# Substitutions in a minibinder against a bacterial four helix bundle protein

Target, a bacterial four helix bundle protein: MDDLRGRTKRLALNVIRFVGQLPGSMEGRIIGRQVLRSATSVGAHYRECRHSRSRAEFRSKLGLALQELEETLYWLELLKESKVSAGPGLEALMNECDELIAILIACIKTTKQSGKA

Starting minibinder: DDEEVKNFLALLIILVDDPKVVSFGKKNPDKIASLRKKLYSVAEKYDEKTAIKKAAKKIKKFLKKNIGIDIPDEQANLIADIVVGAYLDSQ

Co-folded model of the target and the binder:
């Protein structure tokens, strides 16, 4: 399943599972809550943008999904660099965020004028 | 040019939201580029409202013939609106 609706939902489900495996320390609980909120919001904004009535609305809604992806990646980076979490599960989540970010950025670029320095 | 085609493919991937678009785009970048050029030609030839209608029909025909998918008119219209609008804004 390579469609973005499925990928963003799978990202959310994988983060839900991942957060459930975090240590019960203050850092694990607080950062886990943040990444859970941001990761589960990505797909919601994505689904909303597909029903936009204008270019401006589409760009705005897609931008919200991108914002949540960037925030998700940031929380995952903090978990890695603080050593609260490690391993292939975390790396896979970070890689998926990177790929989705690149796609959303590319799409947002199609909604903007070219030719500006 | 390759970046603009890649950006256009990203738009199709998002708004069509079918994994067949991803695999088709990877294997057939020339056909994606050709579609983009045809949509811009329509945008250049007609007024904006007419161009959007014609572009949406071309998008639906392309997806059906090349990928075997039908998409709702609202998605085709949104893709067309974005592409035609971006072209006109760049003039």
């Amino acid at each position: 399943m390579d469609d973005l609706r499925g990928r963003t939902k799978r990202l959310a489900l994988n983060v839900i599972r991942f957060v459930g495996q975090l240590p019960g320390s203050m850092e694990g609980r607080i950062i886990g809550r943040q990444v859970l909120r941001s990761a589960t919001s990505v797909g919601a904004h994505y689904r909303e943008c597909r029903h936009s009535r204008s270019r401006a609305e589409f760009r705005s809604k897609l931008g919200l999904a991108l914002q949540e992806l960037e925030e998700t990646l940031y929380w995952l980076e903090l978990l890695k660099e603080s050593k609260v979490s490690a391993g292939p599960g975390l790396e896979a989540l970070m890689n998926e965020c990177d790929e989705l970010i690149a796609i959303l950025i590319a799409c947002i670029k199609t909604t903007k004028q070219s030719g500006k320095a | 040019d390759d970046e603009e085609v890649k950006n256009f493919l990203a738009l199709l991937i998002i708004l069509v939201d079918d994994p067949k678009v991803v695999s088709f785009g990877k294997k057939n970048p020339d056909k994606i580029a050709s579609l983009r050029k045809k949509l811009y030609s329509v945008a250049e030839k007609y007024d904006e409202k007419t161009a959007i209608k014609k572009a949406a029909k071309k998008i639906k025909k392309f997806l059906k013939k090349n990928i075997g998918i039908d998409i709702p008119d609202e998605q085709a219209n949104l893709i067309a609106d974005i592409v035609v609008g971006a072209y006109l804004d760049s003039q």

All structures and binding outcomes here were computed by a prediction model, and none was measured experimentally.

## A10I, V16D and G85Y

In the starting binder, the first parent sequence, A10 lay against target A106 and C107, V16 grazed target R50, and the G85 backbone hydrogen-bonded to target R55. The substitutions were predicted to be strongly deleterious. No reliable complex emerged, possibly because larger side chains crowded the interface.

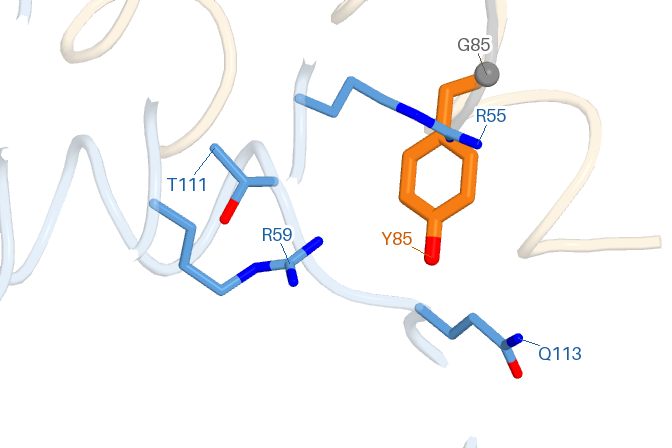
G85Y overlaid on the parent pose near target R55, R59, T111 and Q113, with the old residue gray, the new orange and the target's blue. These views use one predicted model apiece and draw its polar contacts as dashes; the discussion ignores those that don't recur across predictions.

## N7L, G85P and D89K

Binder N7 touched target A106, while G85 hydrogen-bonded to target R55 and D89 formed a salt bridge with it. Predicted affinity fell sharply, leaving no dependable pose. Proline may have distorted helix 5, and lysine may have repelled the arginine.

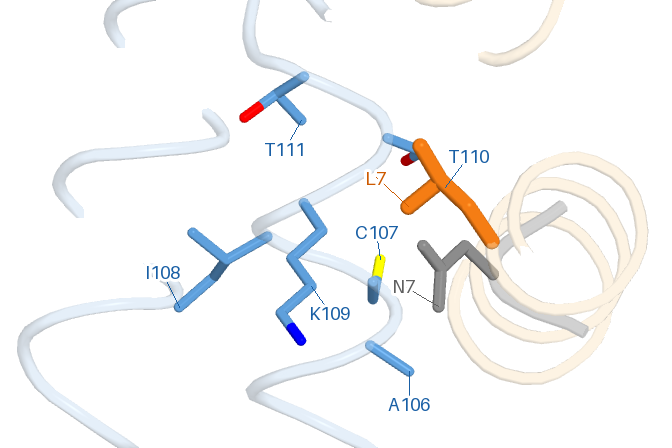
N7L overlaid on the parent pose beside target residues A106 to T111.

## N7V, I14W and G85Y

Besides N7 and G85, this variant altered I14, which nestled among target L4, Y46, F58, L62, I103, L104 and C107. It was computed to be highly unfavorable and could not be placed confidently. Tryptophan was plausibly too large for that hydrophobic pocket.

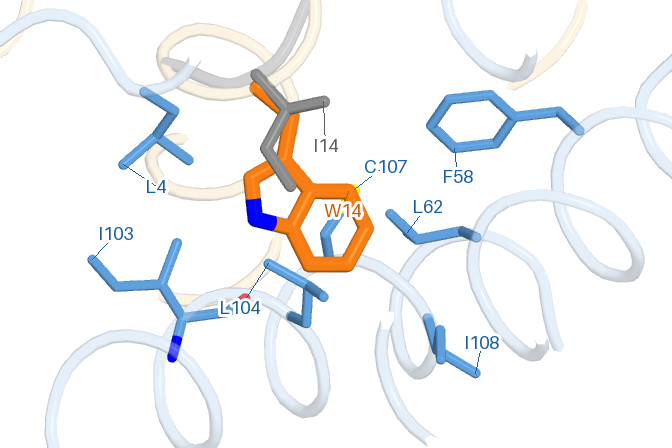
I14W overlaid on the parent pose among target L4, F58, L62 and C107.

## E74T, I82L and G85Y

Along helix 5, E74 hydrogen-bonded to target H51, I82 rested on target R55, F58 and T111, and G85 also met R55. The predicted effect was negative, and the binding geometry was uncertain. G85Y had again accompanied a loss, though never on its own.

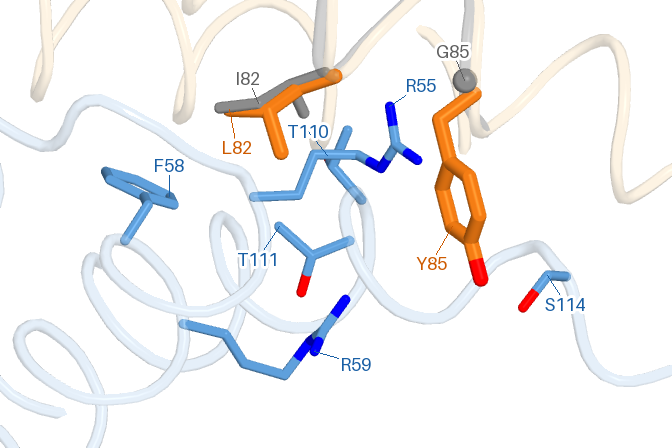
I82L and G85Y near target R55, F58, T110 and T111.

## L11V, E74R and D89I

Binder L11 packed against target F58, C107 and T110, while E74 and D89 engaged target H51 and R55, respectively. Predicted affinity fell, with no trustworthy pose. Removing acidic side chains probably suited this arginine-rich surface poorly.

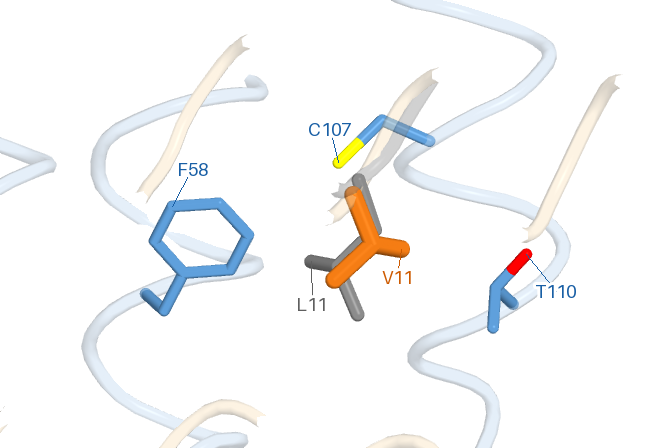
L11V with target F58, C107 and T110.

## E3I, E74D and A86L

Binder E3 formed a salt bridge with target K109, E74 bonded to target H51, and A86 brushed target R55 and T110. The variant was predicted to be severely deleterious. Its placement was unresolved, so the lost charge pair was only one possible cause.

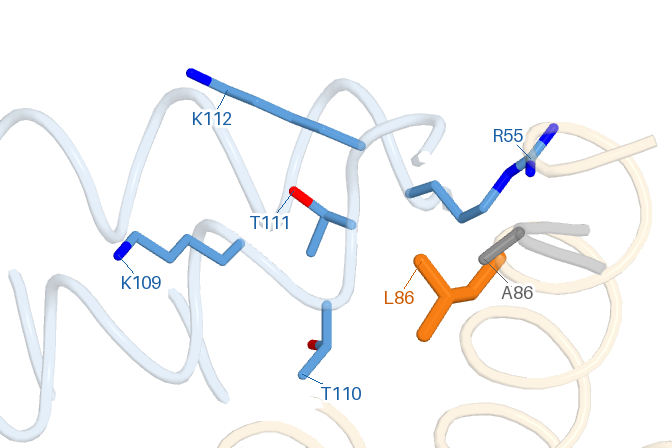
A86L overlaid on the parent pose near target R55, T110, T111 and K112.

## L15F, K60R and I82L

Binder L15 and I82 both leaned on target F58, whereas K60, in helix 4, had no lasting contact. The predicted effect was strongly negative, and no convincing complex formed. Both hydrophobic substitutions preserved polarity, suggesting that shape mattered around target F58.

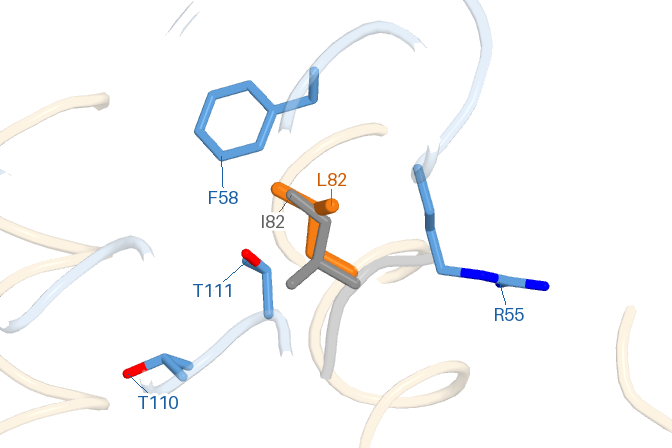
I82L with target R55, F58, T110 and T111.

## R36Y and D81M

Binder R36, in helix 3, had no stable partner, and D81, in helix 5, only skimmed target S54 and R55. Predicted affinity rose greatly, and this variant became the parent sequence.

Y36 hydrogen-bonded to target Q113, as now did binder E4 and N7, while M81 packed against target R53 and S54. Methionine's long, flexible side chain may have fitted this loop better than a short, charged aspartate, but the two substitutions were not tested separately.

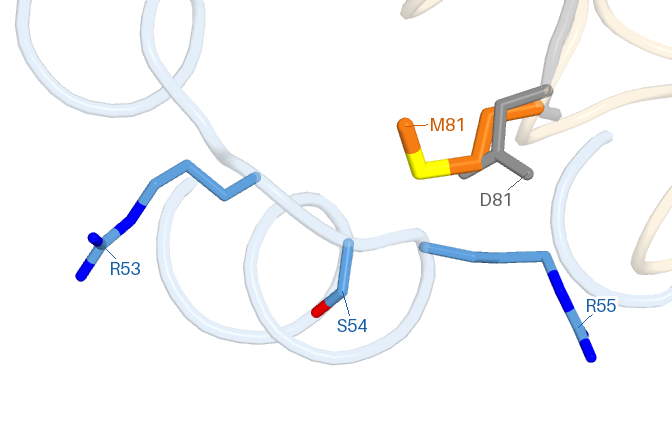
D81M with target R53, S54 and R55.

## I14V, L15V and N66K

In helix 1, I14 occupied the hydrophobic pocket and L15 touched target R50 and F58; N66, in helix 4, made no persistent contact. The variant was computed to be highly favorable, and all three substitutions joined the parent sequence.

V14 packed against target L4, Y46, F58 and C107, and V15 kept its contact with target F58 and its backbone bond to R50. Binder D17 gained packing against target L4 and Y46 but lost its salt bridge to R50, and binder I82 reached target T110. Smaller side chains may have let the binder settle more closely.

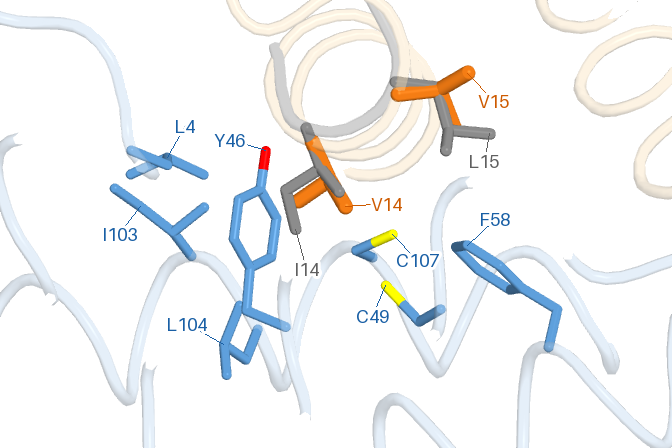
I14V and L15V with target L4, Y46, F58 and C107.

## V14I, V15L and Y36R

These reversions replaced both valines beside target F58 and the tyrosine bonded to target Q113. Predicted affinity fell steeply. I14 again reached target L62, I103 and L104, but binder D17 lost packing against target D3 and L4, and R36 merely grazed target S114. Reaching further into the pocket apparently cost contacts elsewhere.

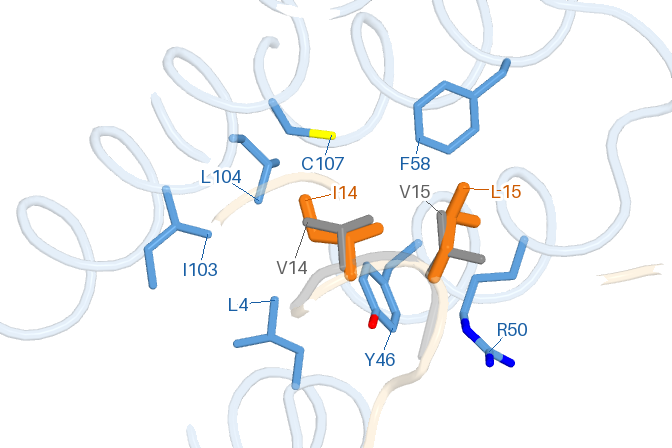
V14I and V15L with target L4, Y46, R50, F58, I103 and L104.

## E74R and I82K

Binder E74 bonded to target H51, and I82 sat among target R55, F58, T110 and T111. The pair was computed to be very unfavorable, with no credible pose. Added positive charge likely opposed the target's arginines, and lysine would be costly to bury.

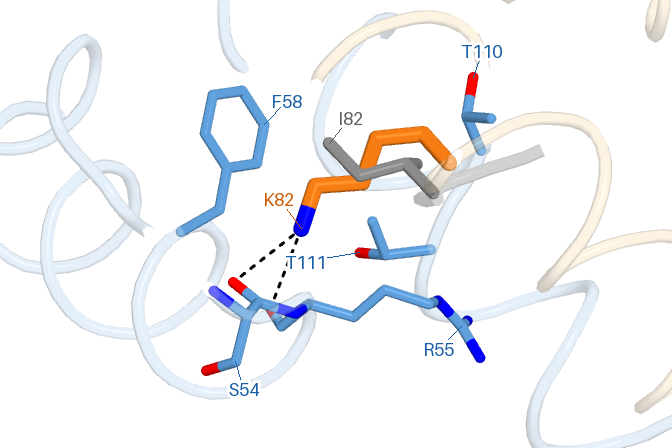
I82K with target S54, R55, F58, T110 and T111.

## V15L, Y40F and M81D

Binder V15 touched target F58, Y40 touched target G115, and M81 covered target R53 and S54. The predicted effect was large and negative. L15 added packing against target R50 and F40 kept its contact, but D81 bonded to the target R55 backbone instead of covering the loop. That lost packing may have contributed, as may the loss of binder Y36's hydrogen bond.

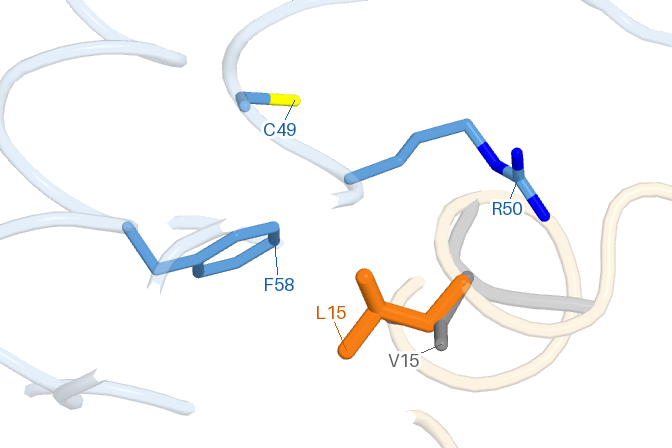
V15L with target C49, R50 and F58.

## N7L, Y40S and L78Q

Binder N7 hydrogen-bonded to target Q113, Y40 met target G115, and L78 lay on target R50, S52 and F58. The variant was predicted to be strongly deleterious. Q78 gained hydrogen bonds to the target backbone at C49, R50 and S52, but these seemingly could not offset lost bonds to target K109 and Q113 and the lost G115 contact.

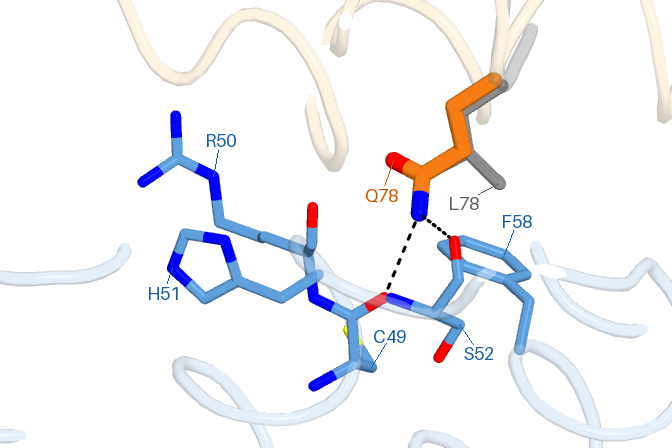
L78Q with target C49, R50, H51, S52 and F58.

## N7D, L78G and G85P

Binder N7 contacted target A106, K109 and Q113, L78 adjoined target F58, and G85 now only brushed target R55. Predicted affinity fell markedly, and the pose became unreliable. Glycine and proline both tend to destabilize helices, so helix 5 may have suffered.

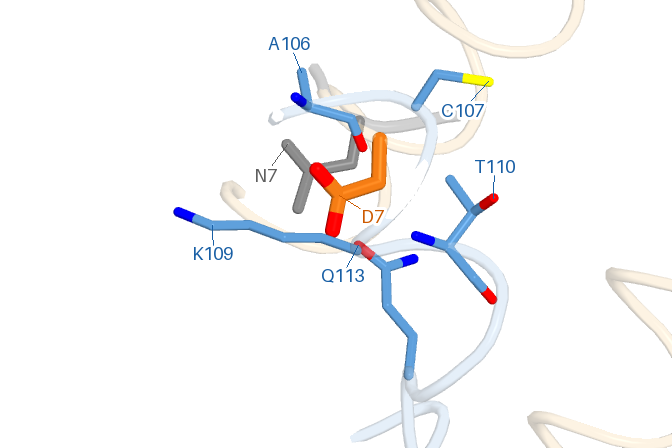
N7D overlaid on the parent pose near target A106, K109 and Q113.

## V14L, E74I and M81D

Binder V14 sat in the pocket, E74 bonded to target H51, and M81 lay along target R53 and S54. The combination was computed to be highly unfavorable. L14 kept valine's partners, I74 lost the hydrogen bond, and D81 gained a salt bridge to target R55. Binder A10 and L11 lost contact with target C107, suggesting that leucine displaced helix 1.

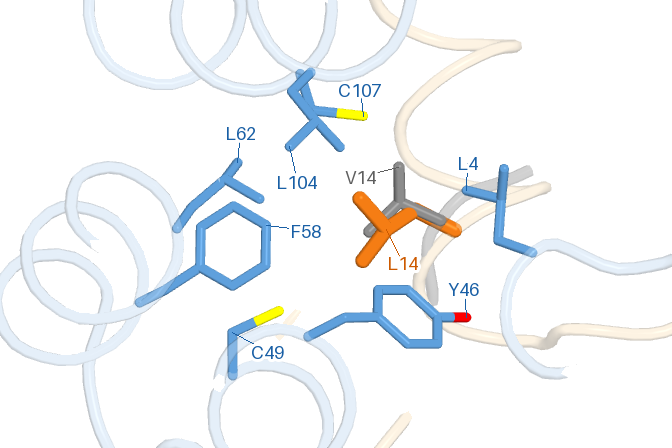
V14L with target L4, Y46, F58 and C107.

## F8Y, I82L and D89G

Binder F8 skimmed target T110, I82 packed against target R55, F58, T110 and T111, and D89 paired with target R55. The predicted effect was strongly negative. Y8 gained packing against target T110, but L82 lost both threonines, G89 lost the salt bridge, and hydrogen bonds to target Q113 disappeared. Leucine may have been unable to reproduce isoleucine's fit, consistent with the earlier I82L variants.

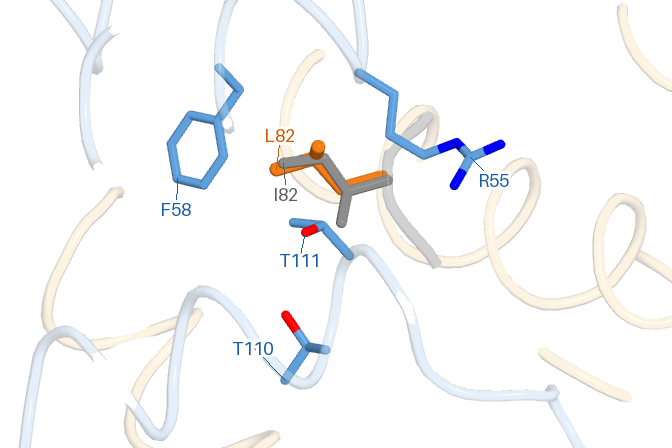
I82L beside target R55, F58, T110 and T111.

## V15L and Y36R

Binder V15 rested on target F58, and Y36 bonded to target Q113. Reverting both was predicted to be roughly neutral, and the parent sequence was retained. L15 added packing against target R50, while R36 found no steady partner.

This variant differed from the earlier triple reversion only in keeping V14, which tied that large loss to V14I. It also suggested, less directly, that D81M had mattered more than R36Y.

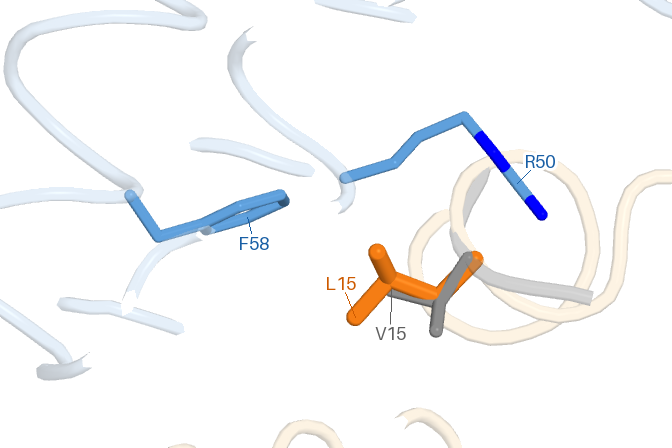
V15L with target R50 and F58.

## V14M, Y36N and M81I

Binder V14 occupied the pocket, Y36 engaged target Q113, and M81 spanned target R53 and S54. Predicted affinity fell substantially. M14 extended to target L62, N36 had no stable contact, and I81 kept only target S54. Binder D17 lost packing against target L4, as it had with isoleucine at position 14, again hinting at excess bulk.

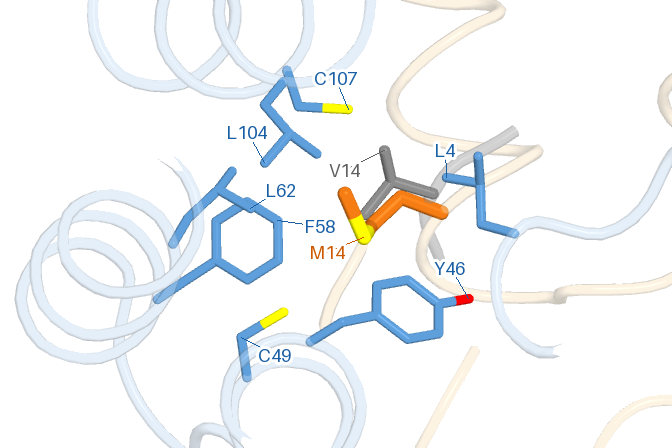
V14M with target L4, Y46, F58, L62 and C107.

## The design with I14V, L15V, R36Y, N66K and D81M

The best design carried these five substitutions and was predicted to bind far better than the start.

Final sequence: DDEEVKNFLALLIVVVDDPKVVSFGKKNPDKIASLYKKLYSVAEKYDEKTAIKKAAKKIKKFLKKKIGIDIPDEQANLIAMIVVGAYLDSQ

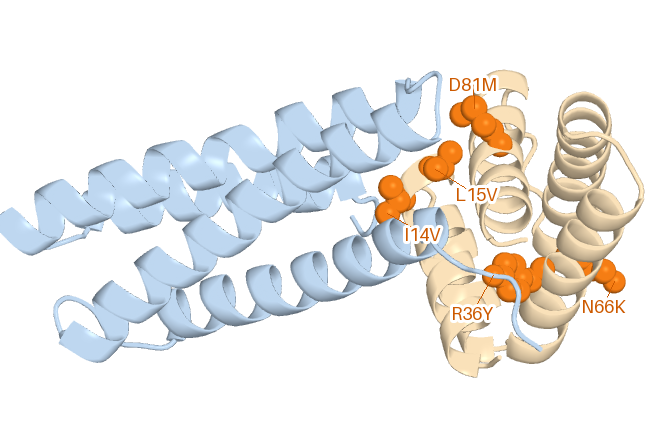
The final complex, with the target pale blue, the binder pale orange and the substituted side chains as orange spheres.

The predictions favored a hydrophobic core contributed by binder helices 1 and 5, with L11, V14, V15, L78 and I82 around target F58. The clearest preference was for compact valine at position 14. Position 15 appeared to accept valine or leucine, and Y36 seemed dispensable. Methionine at 81 and isoleucine at 82 were also favored, although that evidence came from combined substitutions.

Around this core, the favored design kept acidic E3, D17, E74 and D89 facing target K109, R5, H51 and R55, respectively, and polar N7 facing target Q113. The predictions argued against larger residues at position 14 and, more tentatively, against tyrosine or proline at 85, positive charge on the binding face of helix 5, and trading hydrophobic packing for polar contacts at 78 or 81.